# Shaping a Minibinder for a HigA Family Antidote Protein

The starting design is a three-helix minibinder of 66 residues that lays its first helix across a largely nonpolar patch of its target, an addiction module antidote protein of the HigA family. All structures and outcomes described here are computed, and none has been measured.

Target sequence: MVMFKPPHPGSLIAEYLEDNDISMRSLAKQLGVSAASLSKVSGGKASVSPEMALRLEAGLGISARLWLSMQAACDLHKARENTDVSGVPLHPGLVTSQGSDGTA

Starting binder sequence: DRRRSEARERFLFKVALAFLASVYGGEELARKYEQEYIRFRRAGDEEGARELAEQVWEKYLAPLER

This is the structural model for those sequences.
């Protein structure tokens, strides 16, 4: 069975541009970012940062939380492909207490 | 404008389906919703399409907004 890969959230930006016949340059200008920066995110070559997520929220009306959640899912899927955690036990320090160096 | 409203509805629906697929792992369910949305649009059932999009948004995305 081939597992479905979560789409990079940037692909939604690319679809928006195509569906609405809006240039990358025009959207980047509206968001206050460089066209190169937006192009990298749209193409999946850069993550949606919290700052970019806030700009996308303001410009497209899709909350920053949604952008970041989708980015996190994409990142986690990729990380699972490249990270072996089979030898990582649950940390016992949480049970014995006093593992905290600072309290917020 | 109805045209702008339809474009925004369609885009928000795509966002909802991407979220469902990526965050909840609901790829097959997202495809089923997409097929149903397309079916409504092909039939000219604008109210059905809108109601489906709103239902999916409320079920999967609105809880994140709260």
């Amino acid at each position: 069975m081939v597992m479905f890969k979560p789409p990079h959230p940037g692909s939604l930006i690319a679809e928006y541009l195509e569906d609405n016949d809006i240039s990358m340059r025009s959207l980047a200008k509206q968001l206050g970012v460089s066209a190169a920066s937006l192009s990298k995110v749209s193409g999946g070559k850069a993550s949606v940062s919290p700052e970019m997520a806030l700009r996308l929220e303001a410009g497209l009306g899709i909350s920053a939380r949604l952008w970041l959640s989708m980015q996190a899912a994409c990142d986690l899927h990729k990380a699972r492909e490249n990270t072996d955690v089979s030898g990582v036990p649950l940390h016992p320090g949480l049970v014995t207490s006093q593992g905290s160096d600072g309290t917020a | 404008d109805r045209r702008r409203s339809e474009a925004r509805e369609r885009f928000l629906f795509k966002v909802a389906l991407a979220f469902l697929a990526s965050v909840y792992g609901g790829e097959e369910l997202a495809r089923k919703y997409e097929q149903e949305y397309i079916r409504f649009r092909r039939a000219g059932d604008e109210e059905g399409a809108r109601e489906l999009a709103e239902q999916v948004w409320e079920k999967y995305l609105a809880p994140l907004e709260r």

Along binder helix 1, Phe11 rests against target Leu12, Tyr16 and Ile62. The binder's Leu12 and Val15 also meet target Ile62, and its Ala18 meets target Leu12. Binder Phe19 and Val23 together cover target Leu66, Ser69 and Met70, while binder Ala21 and Ser22 reach target Phe4 and Pro6, respectively. Binder Lys14 forms salt bridges with target Glu15 and Asp19, and binder Arg8 donates a hydrogen bond to the backbone of target Leu60.

From helix 2, binder Glu27 and Arg31 lean on target Phe4. From helix 3, binder Trp57, Leu61 and Leu64 gather around target Leu66, and just beyond them binder Glu65 hydrogen-bonds to target Ser63.

Every mutation is in the binder. Each variant is built on, and compared with, the best design so far, called the template.

## The nonpolar patch and its border

What happens when Leu64His puts a polar ring near the end of helix 3?

Predicted affinity rises with Leu64His, and the variant becomes the template. The leucine lies against target Arg65 and Leu66, whereas the histidine only grazes them. The hydrogen bonds from binder Arg8 and Glu65 also disappear. A polar side chain may suit this border position, but the contacts do not explain the gain.

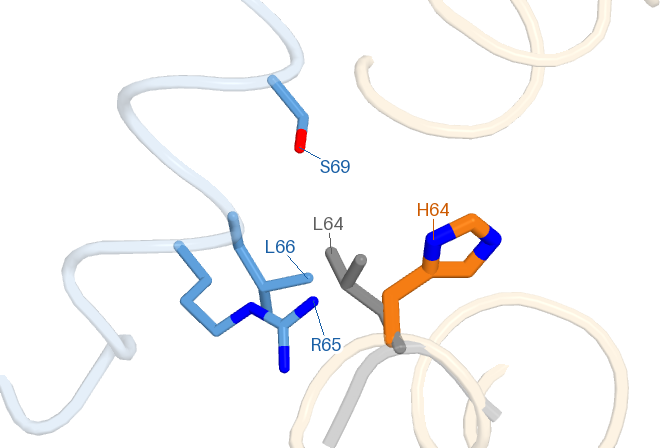
Leu64His is shown with the old side chain in gray, the new one in orange, and target Arg65, Leu66 and Ser69 in blue. Throughout, dashed lines are the polar contacts of just the one model drawn; the text goes by what most predictions agree on, which may be fewer bonds.

How does the middle of helix 1 respond to Ala18Val?

Ala18Val is predicted to be helpful and is carried forward. Alanine reaches only target Leu12, while valine also meets target Pro7 and Met70. Its extra methyl groups probably fill space among these nonpolar side chains, burying more hydrophobic surface. Binder Arg8 also regains its hydrogen bond to target Leu60.

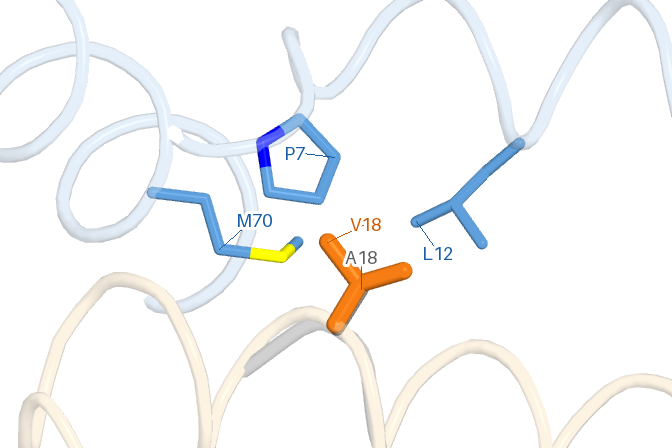
Ala18Val appears among target Pro7, Leu12 and Met70.

What does Glu27Pro + Leu61Ala do on either side of the patch?

Glu27Pro + Leu61Ala is disfavored by the calculation, so the template stands. Proline keeps the glutamate's contact with target Phe4, but alanine scarcely reaches target Leu66, which the leucine covers. Binder Phe11 and Trp57 add contacts with target Leu60 and Ile62, respectively. Thinner packing around target Leu66 is a plausible cause, although the two mutations are not separated.

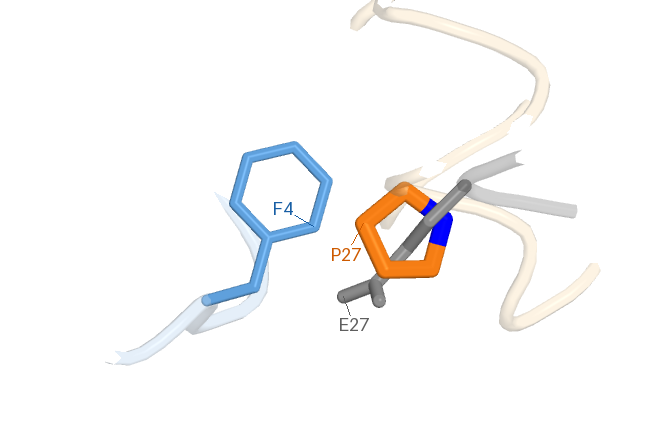
Glu27Pro is drawn beside target Phe4.

What follows when Arg4Ala + Arg10Leu + Arg66Gln trims the binder's positive charge?

By the model, Arg4Ala + Arg10Leu + Arg66Gln is more likely to bind, and all three mutations enter the template. Binder position 4 stays clear of the target. Leu10 brushes target Asp19, where the arginine has no lasting contact, and position 66 skims target Arg65 with either side chain.

Elsewhere, binder Phe11 gains target Leu60, while binder Arg8, Leu12 and Glu27 lose their respective contacts with target Leu60, Ile62 and Phe4. Less repulsion near target Arg65 could contribute, but no single mutation can be credited.

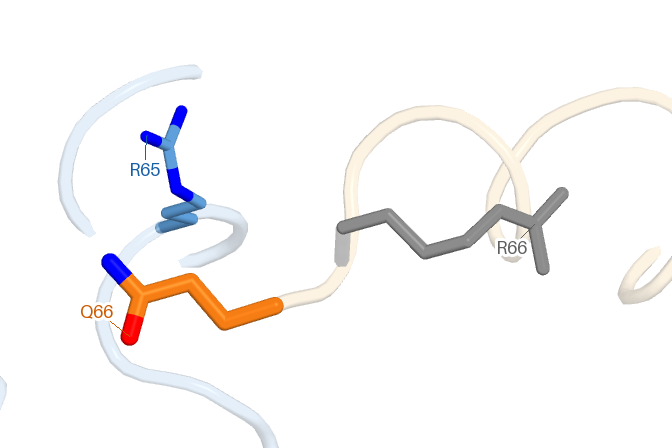
Arg66Gln is shown next to target Arg65.

## Helix 2 and the target's N-terminal loop

How does Leu17Val + Glu27Tyr + Tyr37Val fare, with a new aromatic ring near this loop?

Leu17Val + Glu27Tyr + Tyr37Val leaves predicted affinity about level and is not adopted. In the template, binder Glu27 now rests on target Pro6, and the tyrosine settles on target Phe4 instead. Binder positions 17 and 37 have no lasting target contact before or after. Binder Leu10 gains packing with target Asp19, as does binder Glu65 with target Ser63, so added contacts need not improve a prediction.

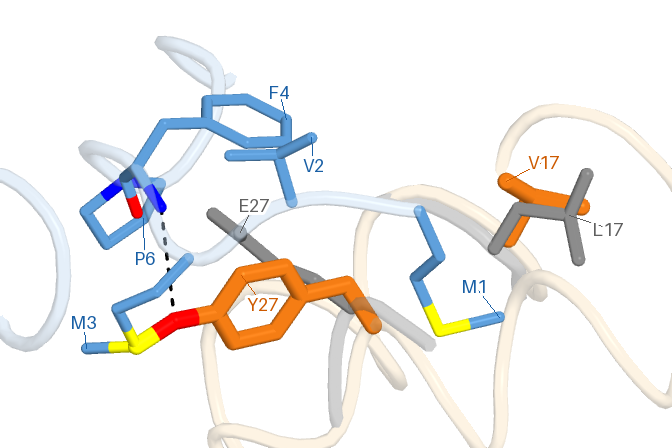
Glu27Tyr and Leu17Val appear with the target's N-terminal residues, including Phe4 and Pro6.

Does Arg31Glu + Glu34Val, which alters the charges on helix 2, shift the prediction?

Arg31Glu + Glu34Val is predicted to be harmless but brings no clear gain, and the template is unchanged. Neither residue at binder position 31 engages the target, and valine gives up the faint contact of Glu34 with target Phe4. Binder Glu27 returns to target Phe4, and binder Arg8 bonds to target Leu60 again. This stretch of helix 2 seems to contribute little directly.

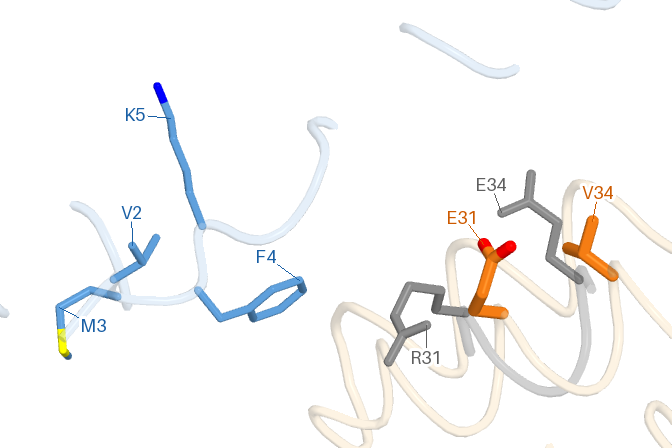
Arg31Glu and Glu34Val are shown with target Val2, Met3, Phe4 and Lys5.

What comes of redistributing bulk with Phe19Leu + Ala21Leu + Arg31Tyr?

Predicted affinity falls sharply with Phe19Leu + Ala21Leu + Arg31Tyr, and the variant is dropped. Binder Leu19 retains target Leu66 and Met70 but lacks the phenylalanine's contact with target Ser69. Binder Leu21 reaches target Met3 and Phe4, where alanine only grazes target Pro6. Position 31 remains out of contact.

Although binder Phe11 gains target Trp67, binder Val23 loses target Met70, and binder Trp57 and Glu65 both lose target Leu66. Removing the broad aromatic ring may loosen the fit against this target helix, or the larger residue at 21 may pry the binder away.

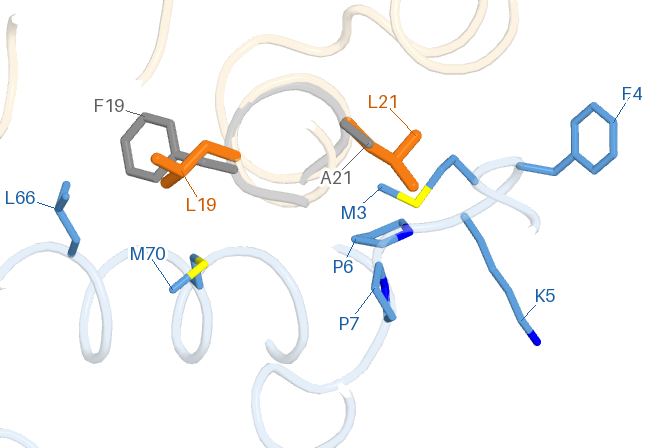
Phe19Leu and Ala21Leu are drawn with target residues including Met3, Phe4, Leu66 and Met70.

Where does Glu27Pro + Arg31Glu + Ile38Arg leave the design?

With Glu27Pro + Arg31Glu + Ile38Arg, the design is less likely to bind, by the model, and the mutations are discarded. Binder position 27 trades target Pro6 for target Phe4, while positions 31 and 38 stay off the target. The contacts offer little explanation. Replacing a nonpolar isoleucine with arginine might disturb the binder's own fold.

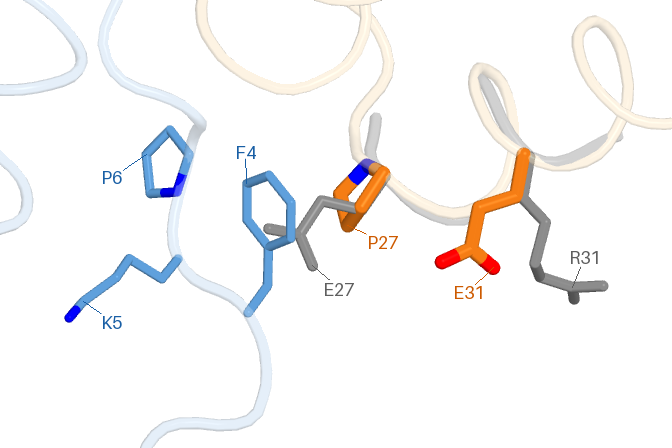
Glu27Pro and Arg31Glu appear with target Phe4, Lys5 and Pro6.

And what if the proline has a partner in helix 3, as in Glu27Pro + Ala53Val?

The calculation favors Glu27Pro + Ala53Val, which becomes the template. The glutamate's contact with target Pro6 is lost, and neither the proline nor either residue at position 53 steadily touches the target. Binder Arg8 recovers its bond to target Leu60.

Valine might improve packing within the binder, and proline often fits near the start of a helix. Yet the same proline appears in two disfavored variants, so its companions seem to matter, and its own effect is unresolved.

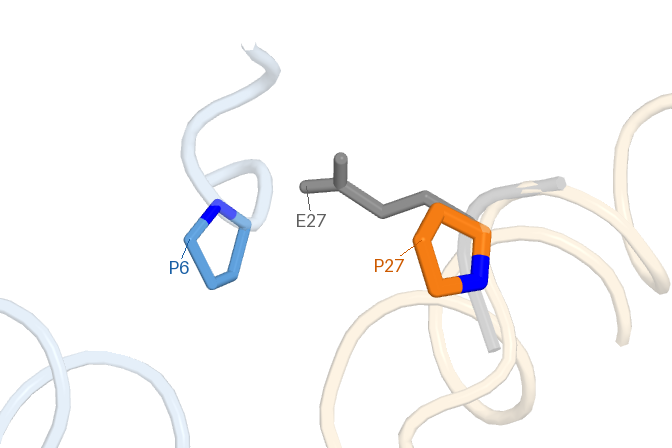
Glu27Pro is shown with target Pro6.

## Outer positions and the rim of the interface

What is the effect of Ser5Arg, early in helix 1?

Ser5Arg makes little difference to predicted affinity and is set aside. Neither serine nor arginine engages the target, which fits the flat result. Elsewhere, binder His64 gains a backbone hydrogen bond with target Arg65, and binder Arg8 loses its bond to target Leu60.

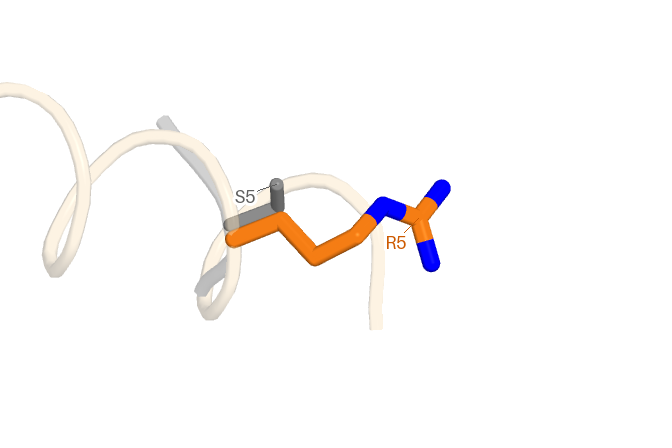
Ser5Arg is shown with no target residue near enough to draw.

How does the model treat Glu46His + Glu51Arg, which removes acidic side chains from helix 3?

The calculation is about neutral on Glu46His + Glu51Arg, so the template stays. Both positions lie away from the target before and after, which probably explains why a sizable change in charge is tolerated. The hydrogen bond from binder Arg8 again drops out.

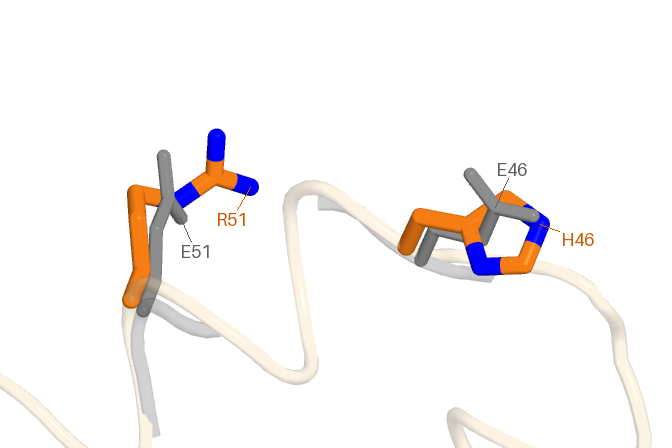
Glu46His and Glu51Arg appear without any target residue in range.

What happens at the two ends of the interface with Arg8Met + His64Asp?

Arg8Met + His64Asp is predicted to be very harmful and is rejected. Methionine cannot make the arginine's side-chain hydrogen bond to target Leu60 and only brushes target Tyr16. Aspartate loses the histidine's light contacts with target Arg65 and Leu66, and binder Glu65 also leaves target Leu66.

Other variants lose the Arg8 bond without penalty, so that loss alone is an unlikely cause. A short, charged aspartate may suit the neighborhood of target Leu66 poorly, and it is also a weak helix former, but neither mutation is tested alone.

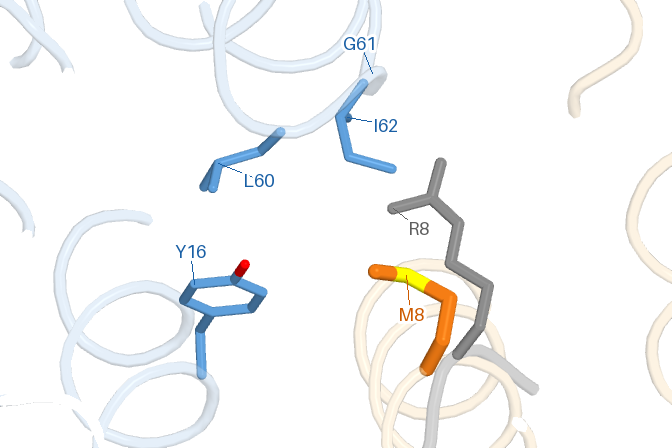
Arg8Met is drawn with target Tyr16, Leu60, Gly61 and Ile62.

What does Ser5Arg + Gly26Leu do, pairing an earlier mutation with one in the loop after helix 1?

Ser5Arg + Gly26Leu raises predicted affinity, and both mutations join the template. Neither position holds a target contact in either form. However, binder Phe11 gains target Trp67 and binder Phe19 gains target Ser69, while binder Arg8 loses its hydrogen bond and binder Leu61 eases off target Leu66.

Because Ser5Arg alone changes little on the same template, the gain points to Gly26Leu, by itself or together with the arginine. Replacing a flexible glycine may steady the loop and help seat helix 1.

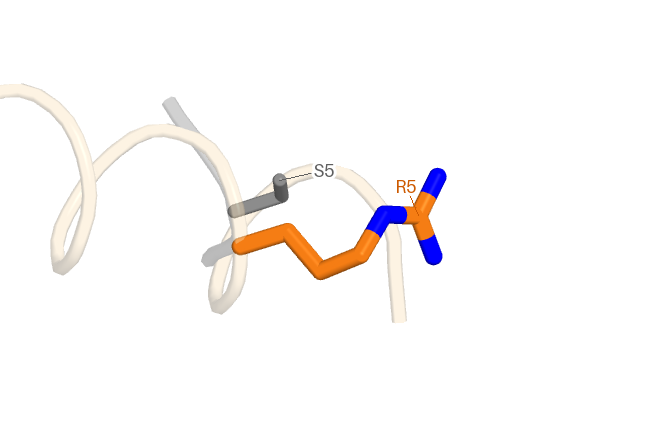
Ser5Arg is pictured with no target residue close by.

Does moving to smaller side chains with Asp1Ser + Ala21Gly matter?

By the model, Asp1Ser + Ala21Gly is about as likely to bind as the template, which is retained. Binder position 1 stays free of the target, and glycine skims target Phe4 just as alanine does. Binder Trp57 adds a contact with target Ile62. The alanine's methyl group appears to offer little here.

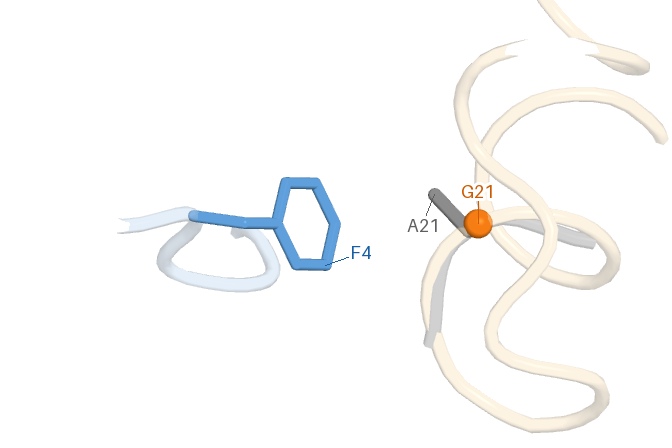
Ala21Gly is shown beside target Phe4.

## Around target Arg65 and Leu66

How does Tyr24Leu + Gln66Arg fare, with arginine back at the binder's C-terminus?

Predicted affinity falls with Tyr24Leu + Gln66Arg, and neither mutation is kept. Binder Arg66 makes a backbone hydrogen bond with target Arg65, which glutamine only grazes, and position 24 has no lasting target contact either way. Binder Val15 gains target Met70 and binder Trp57 gains target Ile62, but binder Phe19 loses target Ser69 and binder Glu65 loses target Ser63. Neighboring positive charges may repel, or the tyrosine may support the binder's fold.

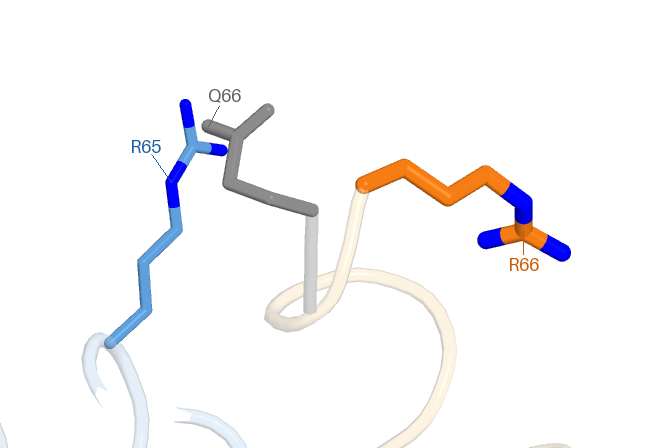
Gln66Arg appears next to target Arg65.

What results from adding hydrophobic bulk with Leu61Trp + Gln66Ile?

Leu61Trp + Gln66Ile is strongly disfavored by the calculation, leaving the template as it is. Tryptophan presses against target Leu66, which the leucine now touches only lightly. Isoleucine, like glutamine, skims target Arg65, and binder Glu65 loses target Ser63. The large ring might crowd its neighbors, but the contacts do not account for so large a drop.

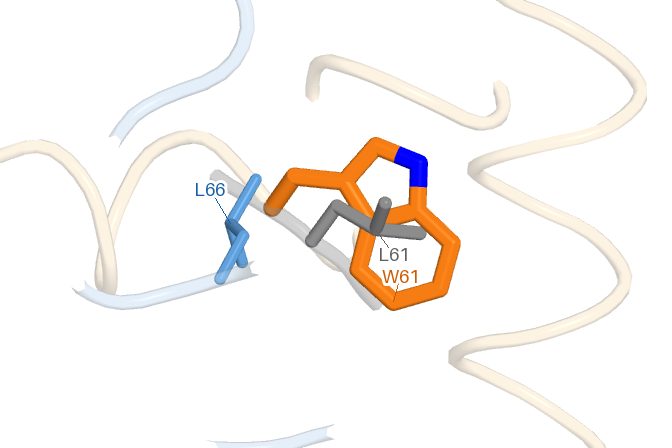
Leu61Trp is drawn with target Leu66.

## What this target wants from a binder

The best design overall carries Arg4Ala + Ser5Arg + Arg10Leu + Ala18Val + Gly26Leu + Glu27Pro + Ala53Val + Leu64His + Arg66Gln. By the model, it is far more likely to bind than the starting design, and its interface is predicted with confidence.

Final binder sequence: DRRAREARELFLFKVALVFLASVYGLPELARKYEQEYIRFRRAGDEEGARELVEQVWEKYLAPHEQ

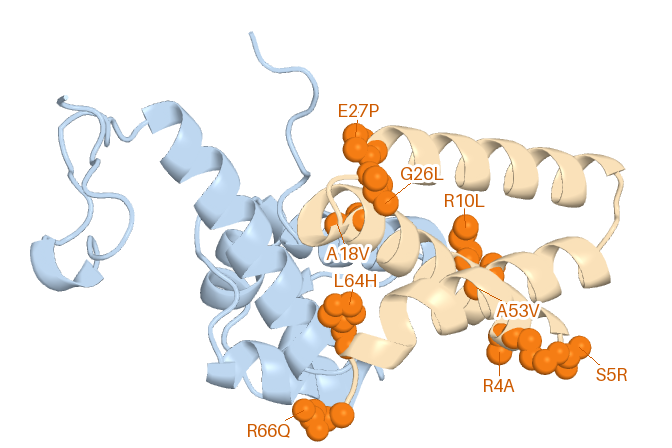
The whole final complex shows the target in pale blue and the binder in pale orange, with side chains that differ from the start as orange spheres.

The predictions favor a hydrophobic stripe along binder helix 1. Aromatic Phe11 sits among target Leu12, Tyr16, Leu60, Ile62 and Trp67, and aromatic Phe19 covers target Leu66, Ser69 and Met70. Compact valines at binder positions 15, 18 and 23 complete the stripe, with the most direct evidence at 18, where valine is favored over alanine. Alongside, positively charged binder Lys14 pairs with target Glu15 and Asp19.

Near the binder's C-terminus, Trp57 meets target Leu66, His64 makes a backbone hydrogen bond with target Arg65, and Glu65 rests on target Ser63 and Leu66. Histidine is favored over leucine at 64. Binder positions 11, 14, 15, 23, 57 and 65 are never mutated, so their roles are inferred from the modelled structures alone.

The calculation disfavors combinations that shrink binder Phe19 while enlarging Ala21, replace Leu61 with alanine or tryptophan, or pair Met8 with Asp64 or Leu24 with Arg66. It also disfavors the combination containing Ile38Arg. Each warning applies to a group of mutations. Extra packing on target Phe4 brings no predicted gain in these variants, whereas some changes away from the interface do, possibly by helping the binder present its nonpolar face.